The target is the phosphate-specific transport system accessory protein PhoU from Chloroflexota.

Target sequence: MARLRENYHHELSDLQRELLALGRMADEAVRRALWALRQGAVGEAEAIIRGDDIIDTATEELTHHAMRIIATQGPVAGDLREVSSYLQCGGELERIGDYAEGIANLVVRSGGSLSAELPPEIDQMAVEARAMLGQALDALVALDPTINLRLKEHDDTVDDAYERLLVALTAAMQADPAMVVPGTLLLWVGHNLERIADRATNIGEYVEYIVRGQISSRQDDPPAAP

Starting minibinder, the first reference: SNISEDLNELMDILKDMDSDEDFIKLILQVIIKIIKFRNMKDFNDEDFDALDEFLDMLDEESKDKDVKNIIKELKEEAKKEREEK

The two are predicted to dock like this:
């Protein structure tokens, strides 16, 4: 009995370490994509796209490890909640990587030209989304469910900036038809940033679920599927 | 550039990227505003063809019944404007 619990805690610690490594990979992808966007660095954006499978591979390995723990350790309510939540967080981090790749694709498709016309709302959303991801990862380490209040405040800031971006860019399109294509691509950048922020809030909700057995945001359910 | 060129360029870019239902809704909002700004009374046949193709693409990507209904209404409005020319 003591040996089985000790082995489970070792396996769970390893799974958490793998999840945090995946989180650092996702954050690095976001950082690189944002740098490529700001610099108009098409070559760097192409490199991000070519290197996307690293996150997918790490997510697959995390999934296999989580499933092995479940199959070999037997389900116990609190333990299953934690392993299942780490598995779900892995999915959220993989999606964050996908949105970073989405930004890199927009840099490539625009030939780097979006860098000349970045609205201040894009920079605001970018700073907030990366801060939220860092806070969500810190909350995973600490198993601190109280971080969700801070994450919600940051998410409100991202949502507000996204609304202002929509108003500003559609006004620019009205004033100058040449803004139709670049303005739409900039809205798409904003969309990817909003999705990254939303995924970070889901991670925070899984931390709350681990600790409390329920999530206070959005009432009764785990974070919504993508 | 004219509206058909803009729509064709956007369509090429959008076909290569994953999109979600919220993004489809955002693009639909943008298209509605563009149609209003550019005035469909000034559209030529190429503009209507590009618009129809773009709306078909969004319809194919969407799983939301309300989004599909809005697209259908826009296509009917465009067809009506085209016939009045």
């Amino acid at each position: 009995m003591a040996r089985l619990r000790e082995n489970y805690h070792h396996e769970l610690s390893d799974l958490q370490r793998e999840l945090l490594a995946l989180g650092r990979m996702a954050d690095e992808a976001v950082r690189r994509a944002l740098w490529a966007l700001r610099q108009g660095a098409v070559g760097e954006a192409e490199a991000i796209i070519r290197g996307d499978d690293i996150i997918d591979t790490a997510t697959e390995e995390l999934t296999h490890h989580a499933m092995r723990i479940i199959a070999t350790q037997g389900p116990v309510a609190g333990d299953l909640r934690e392993v299942s939540s780490y598995l779900q967080c892995g999915g959220e981090l993989e999606r964050i990587g996908d949105y970073a790749e989405g930004i890199a694709n927009l840099v490539v498709r625009s030939g780097g030209s979006l860098s000349a016309e970045l609205p201040p709302e894009i920079d605001q959303m970018a700073v907030e989304a990366r801060a939220m991801l860092g806070q969500a990862l810190d909350a995973l380490v600490a198993l601190d469910p109280t971080i969700n209040l801070r994450l919600k405040e940051h998410d409100d800031t991202v949502d507000d900036a996204y609304e202002r971006l929509l108003v500003a860019l559609t006004a620019a399109m009205q004033a100058d038809p040449a803004m139709v294509v670049p303005g739409t691509l900039l809205l798409w950048v904003g969309h990817n940033l909003e999705r990254i922020a939303d995924r970070a809030t889901n991670i925070g909700e899984y931390v709350e679920y681990i600790v409390r057995g329920q999530i206070s945001s959005r009432q009764d359910d785990p974070p919504a599927a993508p | 550039s004219n509206i058909s060129e803009d729509l064709n360029e956007l369509m090429d870019i959008l076909k290569d990227m994953d999109s979600d239902e919220d993004f489809i809704k955002l693009i639909l909002q943008v298209i509605i505003k563009i149609i209003k700004f550019r005035n469909m009374k000034d559209f030529n046949d190429e503009d209507f063809d590009a618009l129809d193709e773009f709306l078909d693409m969004l319809d194919e990507e969407s799983k939301d019944k309300d989004v599909k209904n809005i697209i259908k209404e826009l296509k009917e409005e465009a067809k009506k404007e085209r016939e009045e020319k």

All structures and binding outcomes here are computed predictions, not measurements.

## Mutant 1: E9A, D20S

Problem: Rank E9A with D20S against the reference: which is predicted to bind more strongly?

Solution: The reference is predicted to bind far more strongly. In a binder loop, Ser20 keeps Asp20's hydrogen bond to target His191 but loses the salt bridge to target Arg195. In helix 1, Ala9 only grazes target Val181, where Glu9 rested. Either loss could matter.

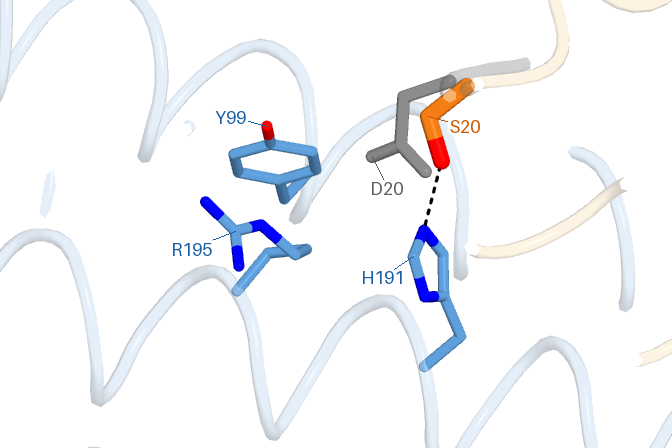
D20S near target Tyr99, His191 and Arg195, with the old side chain gray, the new one orange and target residues blue. These views use one predicted model apiece and draw its polar contacts as dashes; the text goes by what most predictions agree on, which may be fewer bonds.

## Mutant 2: D16G, L26A

Problem: Does D16G with L26A show enhanced predicted affinity over the reference?

Solution: No, predicted affinity is greatly diminished. In binder helix 1, Gly16 trades a salt bridge and packing with target Arg109 for a backbone hydrogen bond. In helix 2, Leu26 lay against target Leu166 and Leu187, whereas Ala26 hardly reaches the surface. Both charge pairing and nonpolar contact may be missed.

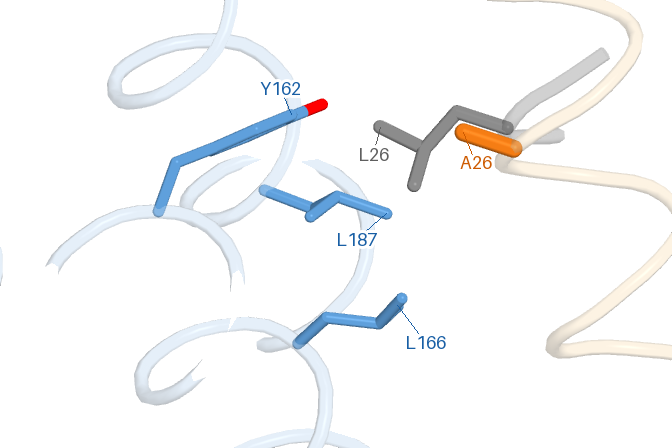
L26A beside target Tyr162, Leu166 and Leu187.

## Mutant 3: D6V, E9W

Problem: Is D6V with E9W bad news for predicted binding?

Solution: Yes, predicted binding suffers badly. In binder helix 1, Asp6 touched target Val180 and Val181, but Val6 meets only Val180. Trp9 retains Glu9's contact with Val181, finding no new partner for its large ring. These modest shifts do not readily explain the drop.

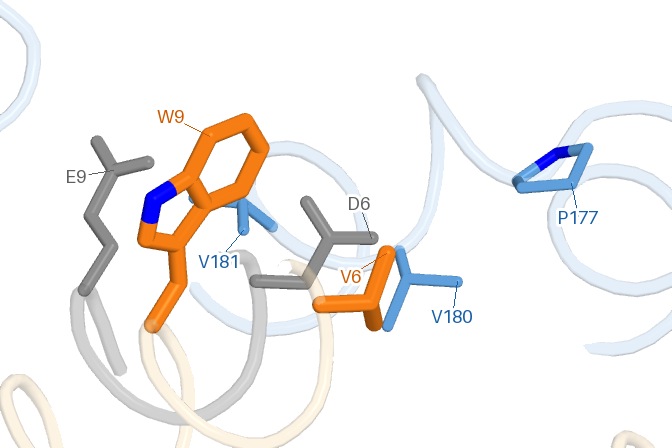
D6V and E9W near target Pro177, Val180 and Val181.

## Mutant 4: L10I, F23A

Problem: Does L10I with F23A gain or lose predicted affinity compared with the reference?

Solution: It loses predicted affinity. Binder Ile10 still meets target Val181 and Thr184, and Ala23, in binder helix 2, still meets target Trp188 and His191. A methyl group probably covers those rings less well than phenylalanine, although the branching of Ile10 could also contribute.

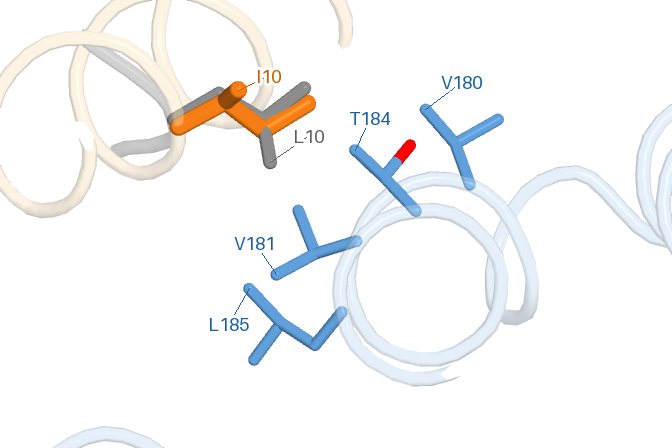
L10I among target Val180, Val181, Thr184 and Leu185.

## Mutant 5: Q29L

Problem: If we swap in Q29L, is the binder expected to hold the target any differently?

Solution: Yes, it is expected to lose much of its hold. Gln29, in binder helix 2, only brushed target Leu166. Leu29 makes no lasting contact, and the binder sits differently on the target. So slight an original contact does not explain the rearrangement.

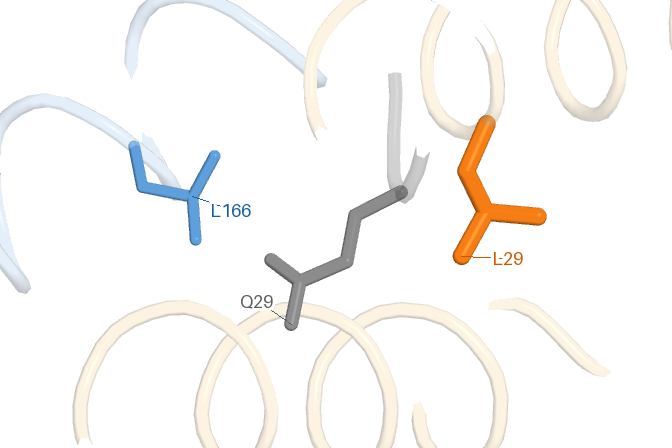
Q29L near target Leu166.

## Mutant 6: I13E

Problem: Does I13E give better predicted affinity than the reference has?

Solution: No, predicted affinity is much poorer. Ile13, in binder helix 1, nestled against target Arg109 and Leu185. Glu13 has no stable partner, and the binder changes pose. Glutamate could in principle pair with arginine, but placing a charge against Leu185 probably costs too much.

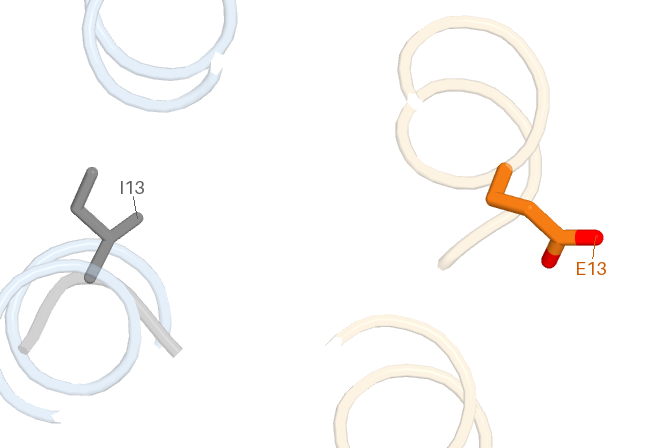
I13E, with the old binder laid onto the new pose.

## Mutant 7: D6L, F23M

Problem: Rank D6L with F23M against the reference: which is modelled as the stronger binder?

Solution: The reference is modelled as far stronger. Binder Leu6 keeps target Val180 and exchanges Val181 for Pro177. Binder Met23 retains target Trp188 and His191, while binder Leu10 and Met17 lose some contacts. A flexible chain may replace the Phe23 ring poorly, but neither mutation is isolated.

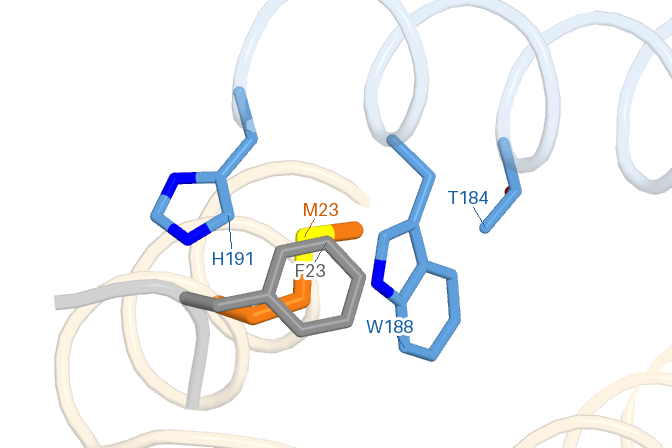
F23M beside target Thr184, Trp188 and His191.

## Mutant 8: D6A

Problem: Does D6A show enhanced computed affinity over the reference?

Solution: Yes, computed affinity is enhanced, and D6A is carried forward in the new reference. Binder Ala6 keeps target Val180 and releases Val181. Other contacts shift too, with binder Met17 gaining target Arg109 and binder Ser19 gaining target Trp188. Removing a charge beside the valines plausibly helps. Small size may also matter, since valine and leucine fared badly here, though each came with a second mutation.

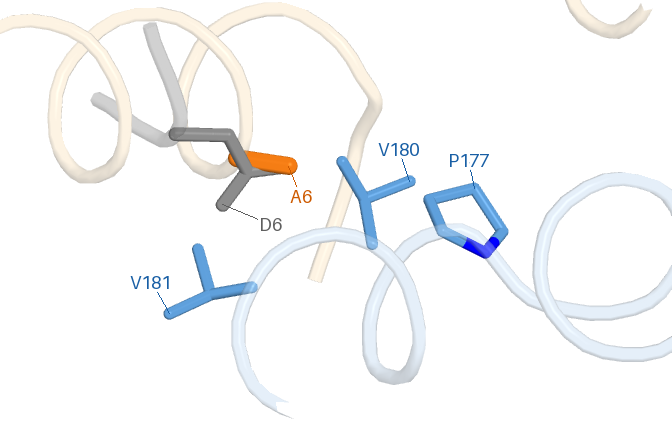
D6A near target Pro177, Val180 and Val181.

## Mutant 9: D16E, E84A

Problem: Is D16E with E84A bad news for modelled binding?

Solution: No, the prediction is neutral. Binder Glu16 preserves the salt bridge to target Arg109, suggesting that either acidic side chain serves. Position 84, in binder helix 4, engages the target neither before nor after. The reference stays.

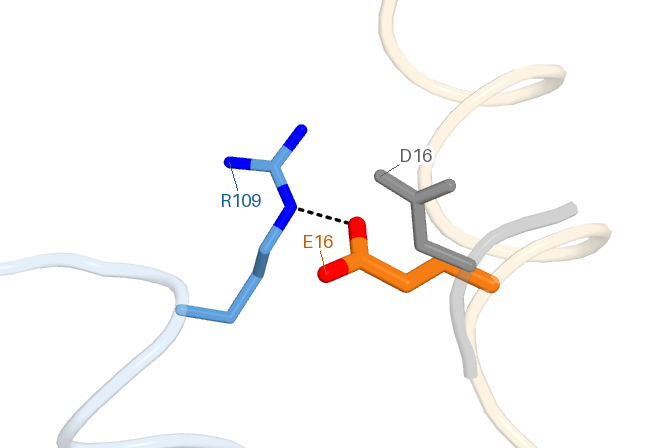
D16E beside target Arg109.

## Mutant 10: D12Q, F37E

Problem: Does D12Q with F37E gain or lose predicted affinity?

Solution: Neither; predicted affinity is conserved, and the reference stays. Binder position 12, in helix 1, only skims target Arg109 with either side chain. In binder helix 2, Glu37 leans on target Gln174 as Phe37 did, so this polar partner apparently needs no aromatic ring.

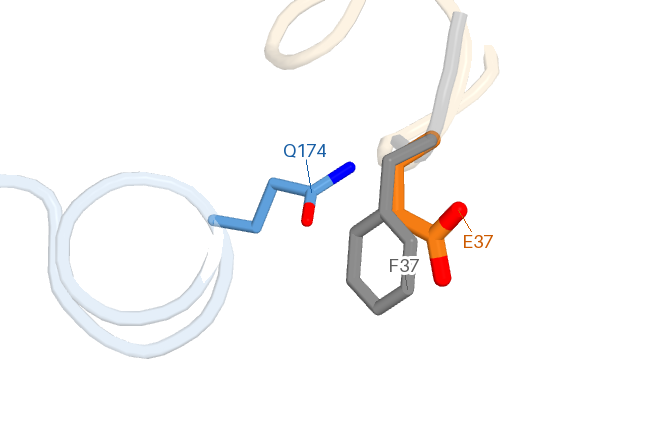
F37E beside target Gln174.

## Mutant 11: F37E

Problem: If we swap in F37E alone, does the predicted hold change?

Solution: Not really; the predicted hold is as before. Binder Glu37 again meets target Gln174, which binder Ile34 now also reaches. This argues against the previous pair hiding opposite effects. The mutation is not kept.

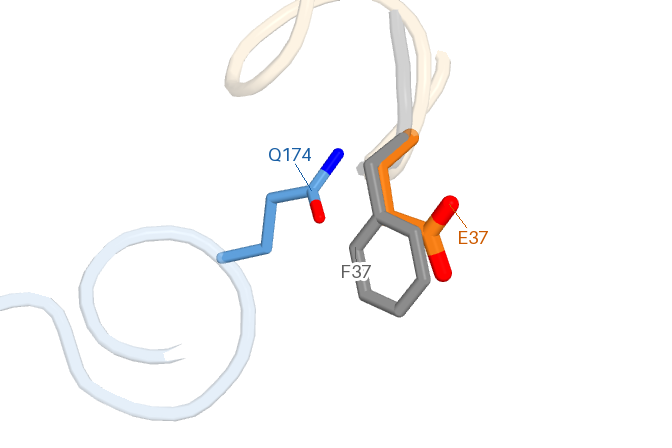
F37E as a single mutation, with target Gln174.

## Mutant 12: L26A, K33H

Problem: Does L26A with K33H give better computed affinity than the reference has?

Solution: No, computed affinity is far poorer. Binder Ala26 gives up target Leu166 and only grazes Tyr162 and Leu187. Further along helix 2, His33 stays against target Thr170 but lacks Lys33's backbone hydrogen bond to target Gln174. Both mutants containing L26A fall sharply, which implicates the missing leucine without isolating it.

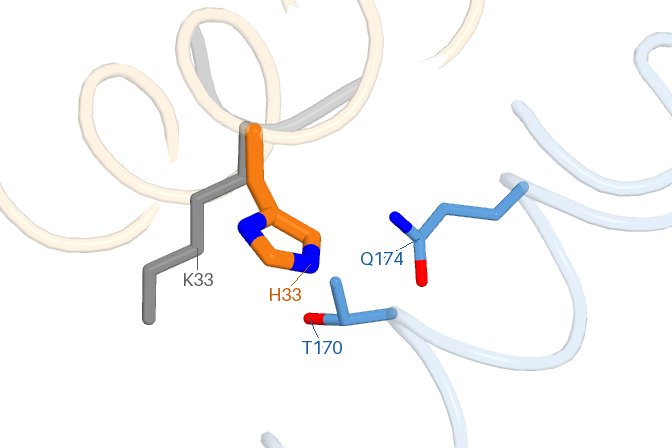
K33H near target Thr170 and Gln174.

## Mutant 13: L26Y

Problem: Rank L26Y against the reference: which is expected to bind more strongly?

Solution: The reference is expected to bind more strongly. Binder Tyr26 keeps target Leu166 and adds Tyr162, while binder Ile13 loses target Arg109. The bulky, polar-tipped ring may fit less well than leucine and disturb packing elsewhere.

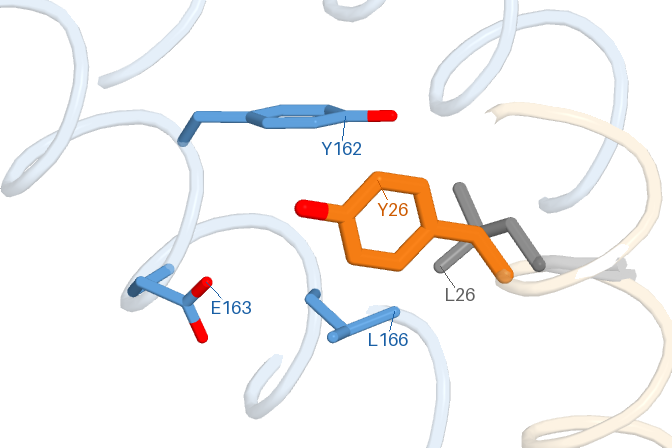
L26Y beside target Tyr162, Glu163 and Leu166.

## Mutant 14: L26F, K33R

Problem: Does L26F with K33R show enhanced predicted affinity?

Solution: No, predicted affinity is sharply diminished. Binder Phe26 reaches target Tyr162 and Leu187 as well as Leu166, and binder Arg33 preserves lysine's contacts with target Thr170 and Gln174. The contacts do not explain the loss, though L26Y suggests that a ring fits poorly here.

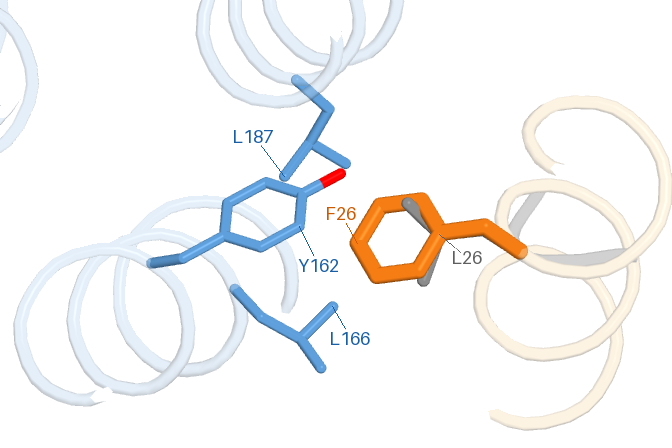
L26F beside target Tyr162, Leu166 and Leu187.

## Mutant 15: S19P, N39P

Problem: Is S19P with N39P bad news for predicted binding?

Solution: No, good news: predicted binding rises, and both mutations join D6A in the reference. Both lie in binder loops. Pro19 rests against target Trp188 as Ser19 did, while position 39 remains without a target partner. Proline restricts the backbone and often sits well on aromatic rings, so stiffer loops or a better fit to Trp188 may help. Neither mutation can be credited alone.

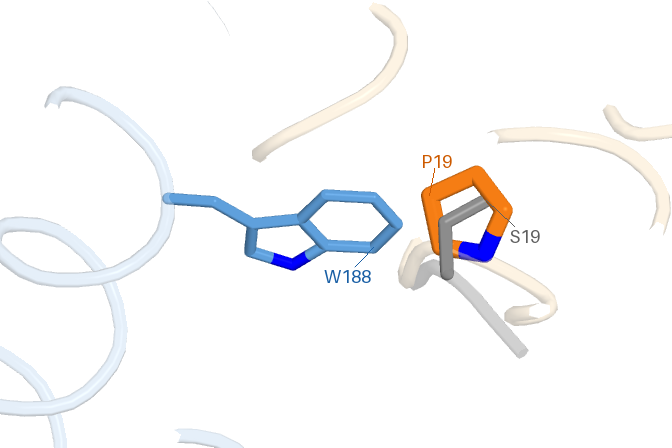
S19P beside target Trp188.

## Mutant 16: D42M

Problem: Does D42M gain or lose modelled affinity compared with the reference?

Solution: Neither; modelled affinity is conserved. This binder loop position makes no persistent target contact as aspartate or methionine, which probably explains why removing its charge matters little. The mutation is not kept.

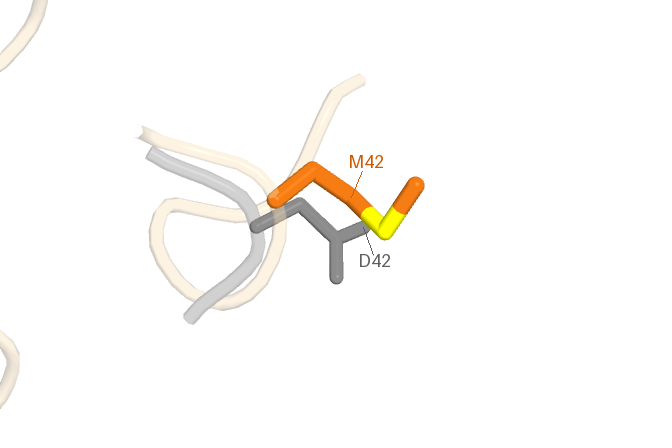
D42M, with no target residue close enough to draw.

## Mutant 17: I3L, D22E

Problem: If we swap in I3L with D22E, is the binder expected to hold on differently?

Solution: Not really; the expected hold is the same. In binder helix 1, Ile3 lightly touched target Pro177 and Val180, and Leu3 brushes only Pro177. In helix 2, Glu22 skims target His191 as Asp22 did. These conservative changes at the rim seem tolerated, but are not kept.

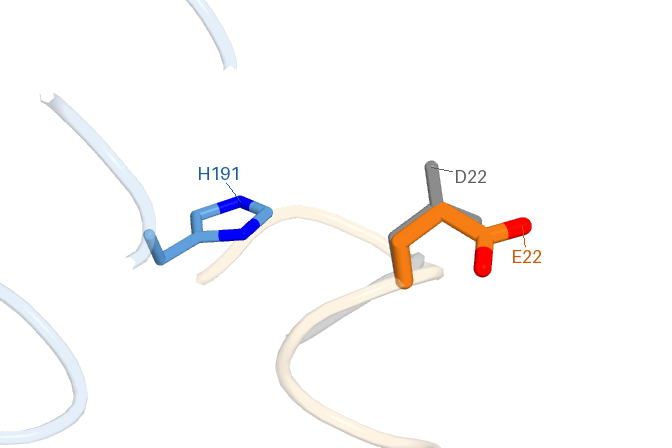
D22E near target His191.

## Mutant 18: I3L

Problem: Does I3L alone give better predicted affinity than the reference has?

Solution: No, predicted affinity is about equal, and the reference stays. Binder Leu3 again just reaches target Pro177, so Ile3's faint contact with target Val180 appears dispensable.

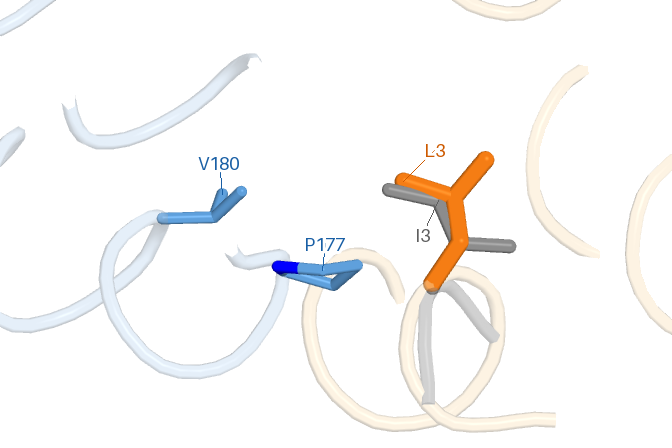
I3L near target Pro177 and Val180.

## What the predictions favor

The best design overall carries D6A, S19P and N39P. It is predicted to bind better than the starting design, with a confidently modelled interface.

Final sequence: SNISEALNELMDILKDMDPDEDFIKLILQVIIKIIKFRPMKDFNDEDFDALDEFLDMLDEESKDKDVKNIIKELKEEAKKEREEK

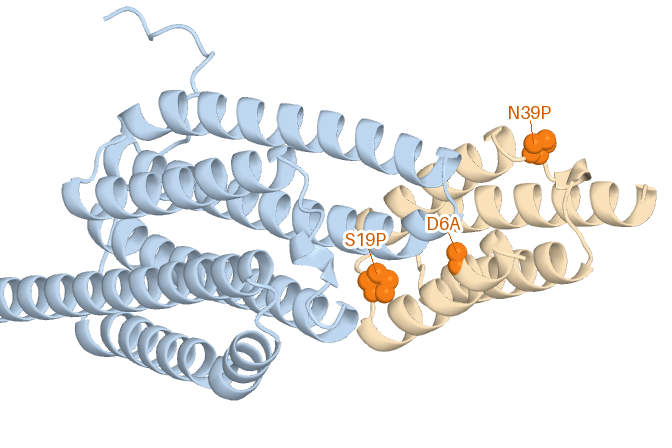
The whole final complex, with the target pale blue, the binder pale orange and the side chains that differ from the start as orange spheres.

The predictions favor two binder helices laying nonpolar side chains across PhoU's helical surface. Binder Leu14, Met17 and Phe23 gather around target Trp188, binder Leu10 and Ile27 meet target Thr184, and binder Val30 and Ile34 cover target Met173. Single mutations give the clearest preferences: alanine over aspartate at binder position 6 beside target Val180, isoleucine over glutamate at 13, and leucine over tyrosine at 26 against target Leu166.

Paired mutations more tentatively support an aromatic ring at binder position 23, an acid at 16 for target Arg109, aspartate at 20 near target His191, lysine at 33 by target Thr170 and Gln174, and the loop prolines at 19 and 39 together. Binder positions 3, 12, 22, 37, 42 and 84 tolerate the changes tried.

The predictions argue against a negative charge at binder position 13, a much smaller or aromatic residue at 26, and leucine in place of Gln29, despite its faint contact. They favor side chains that suit their patch of the target over those that simply touch more of it.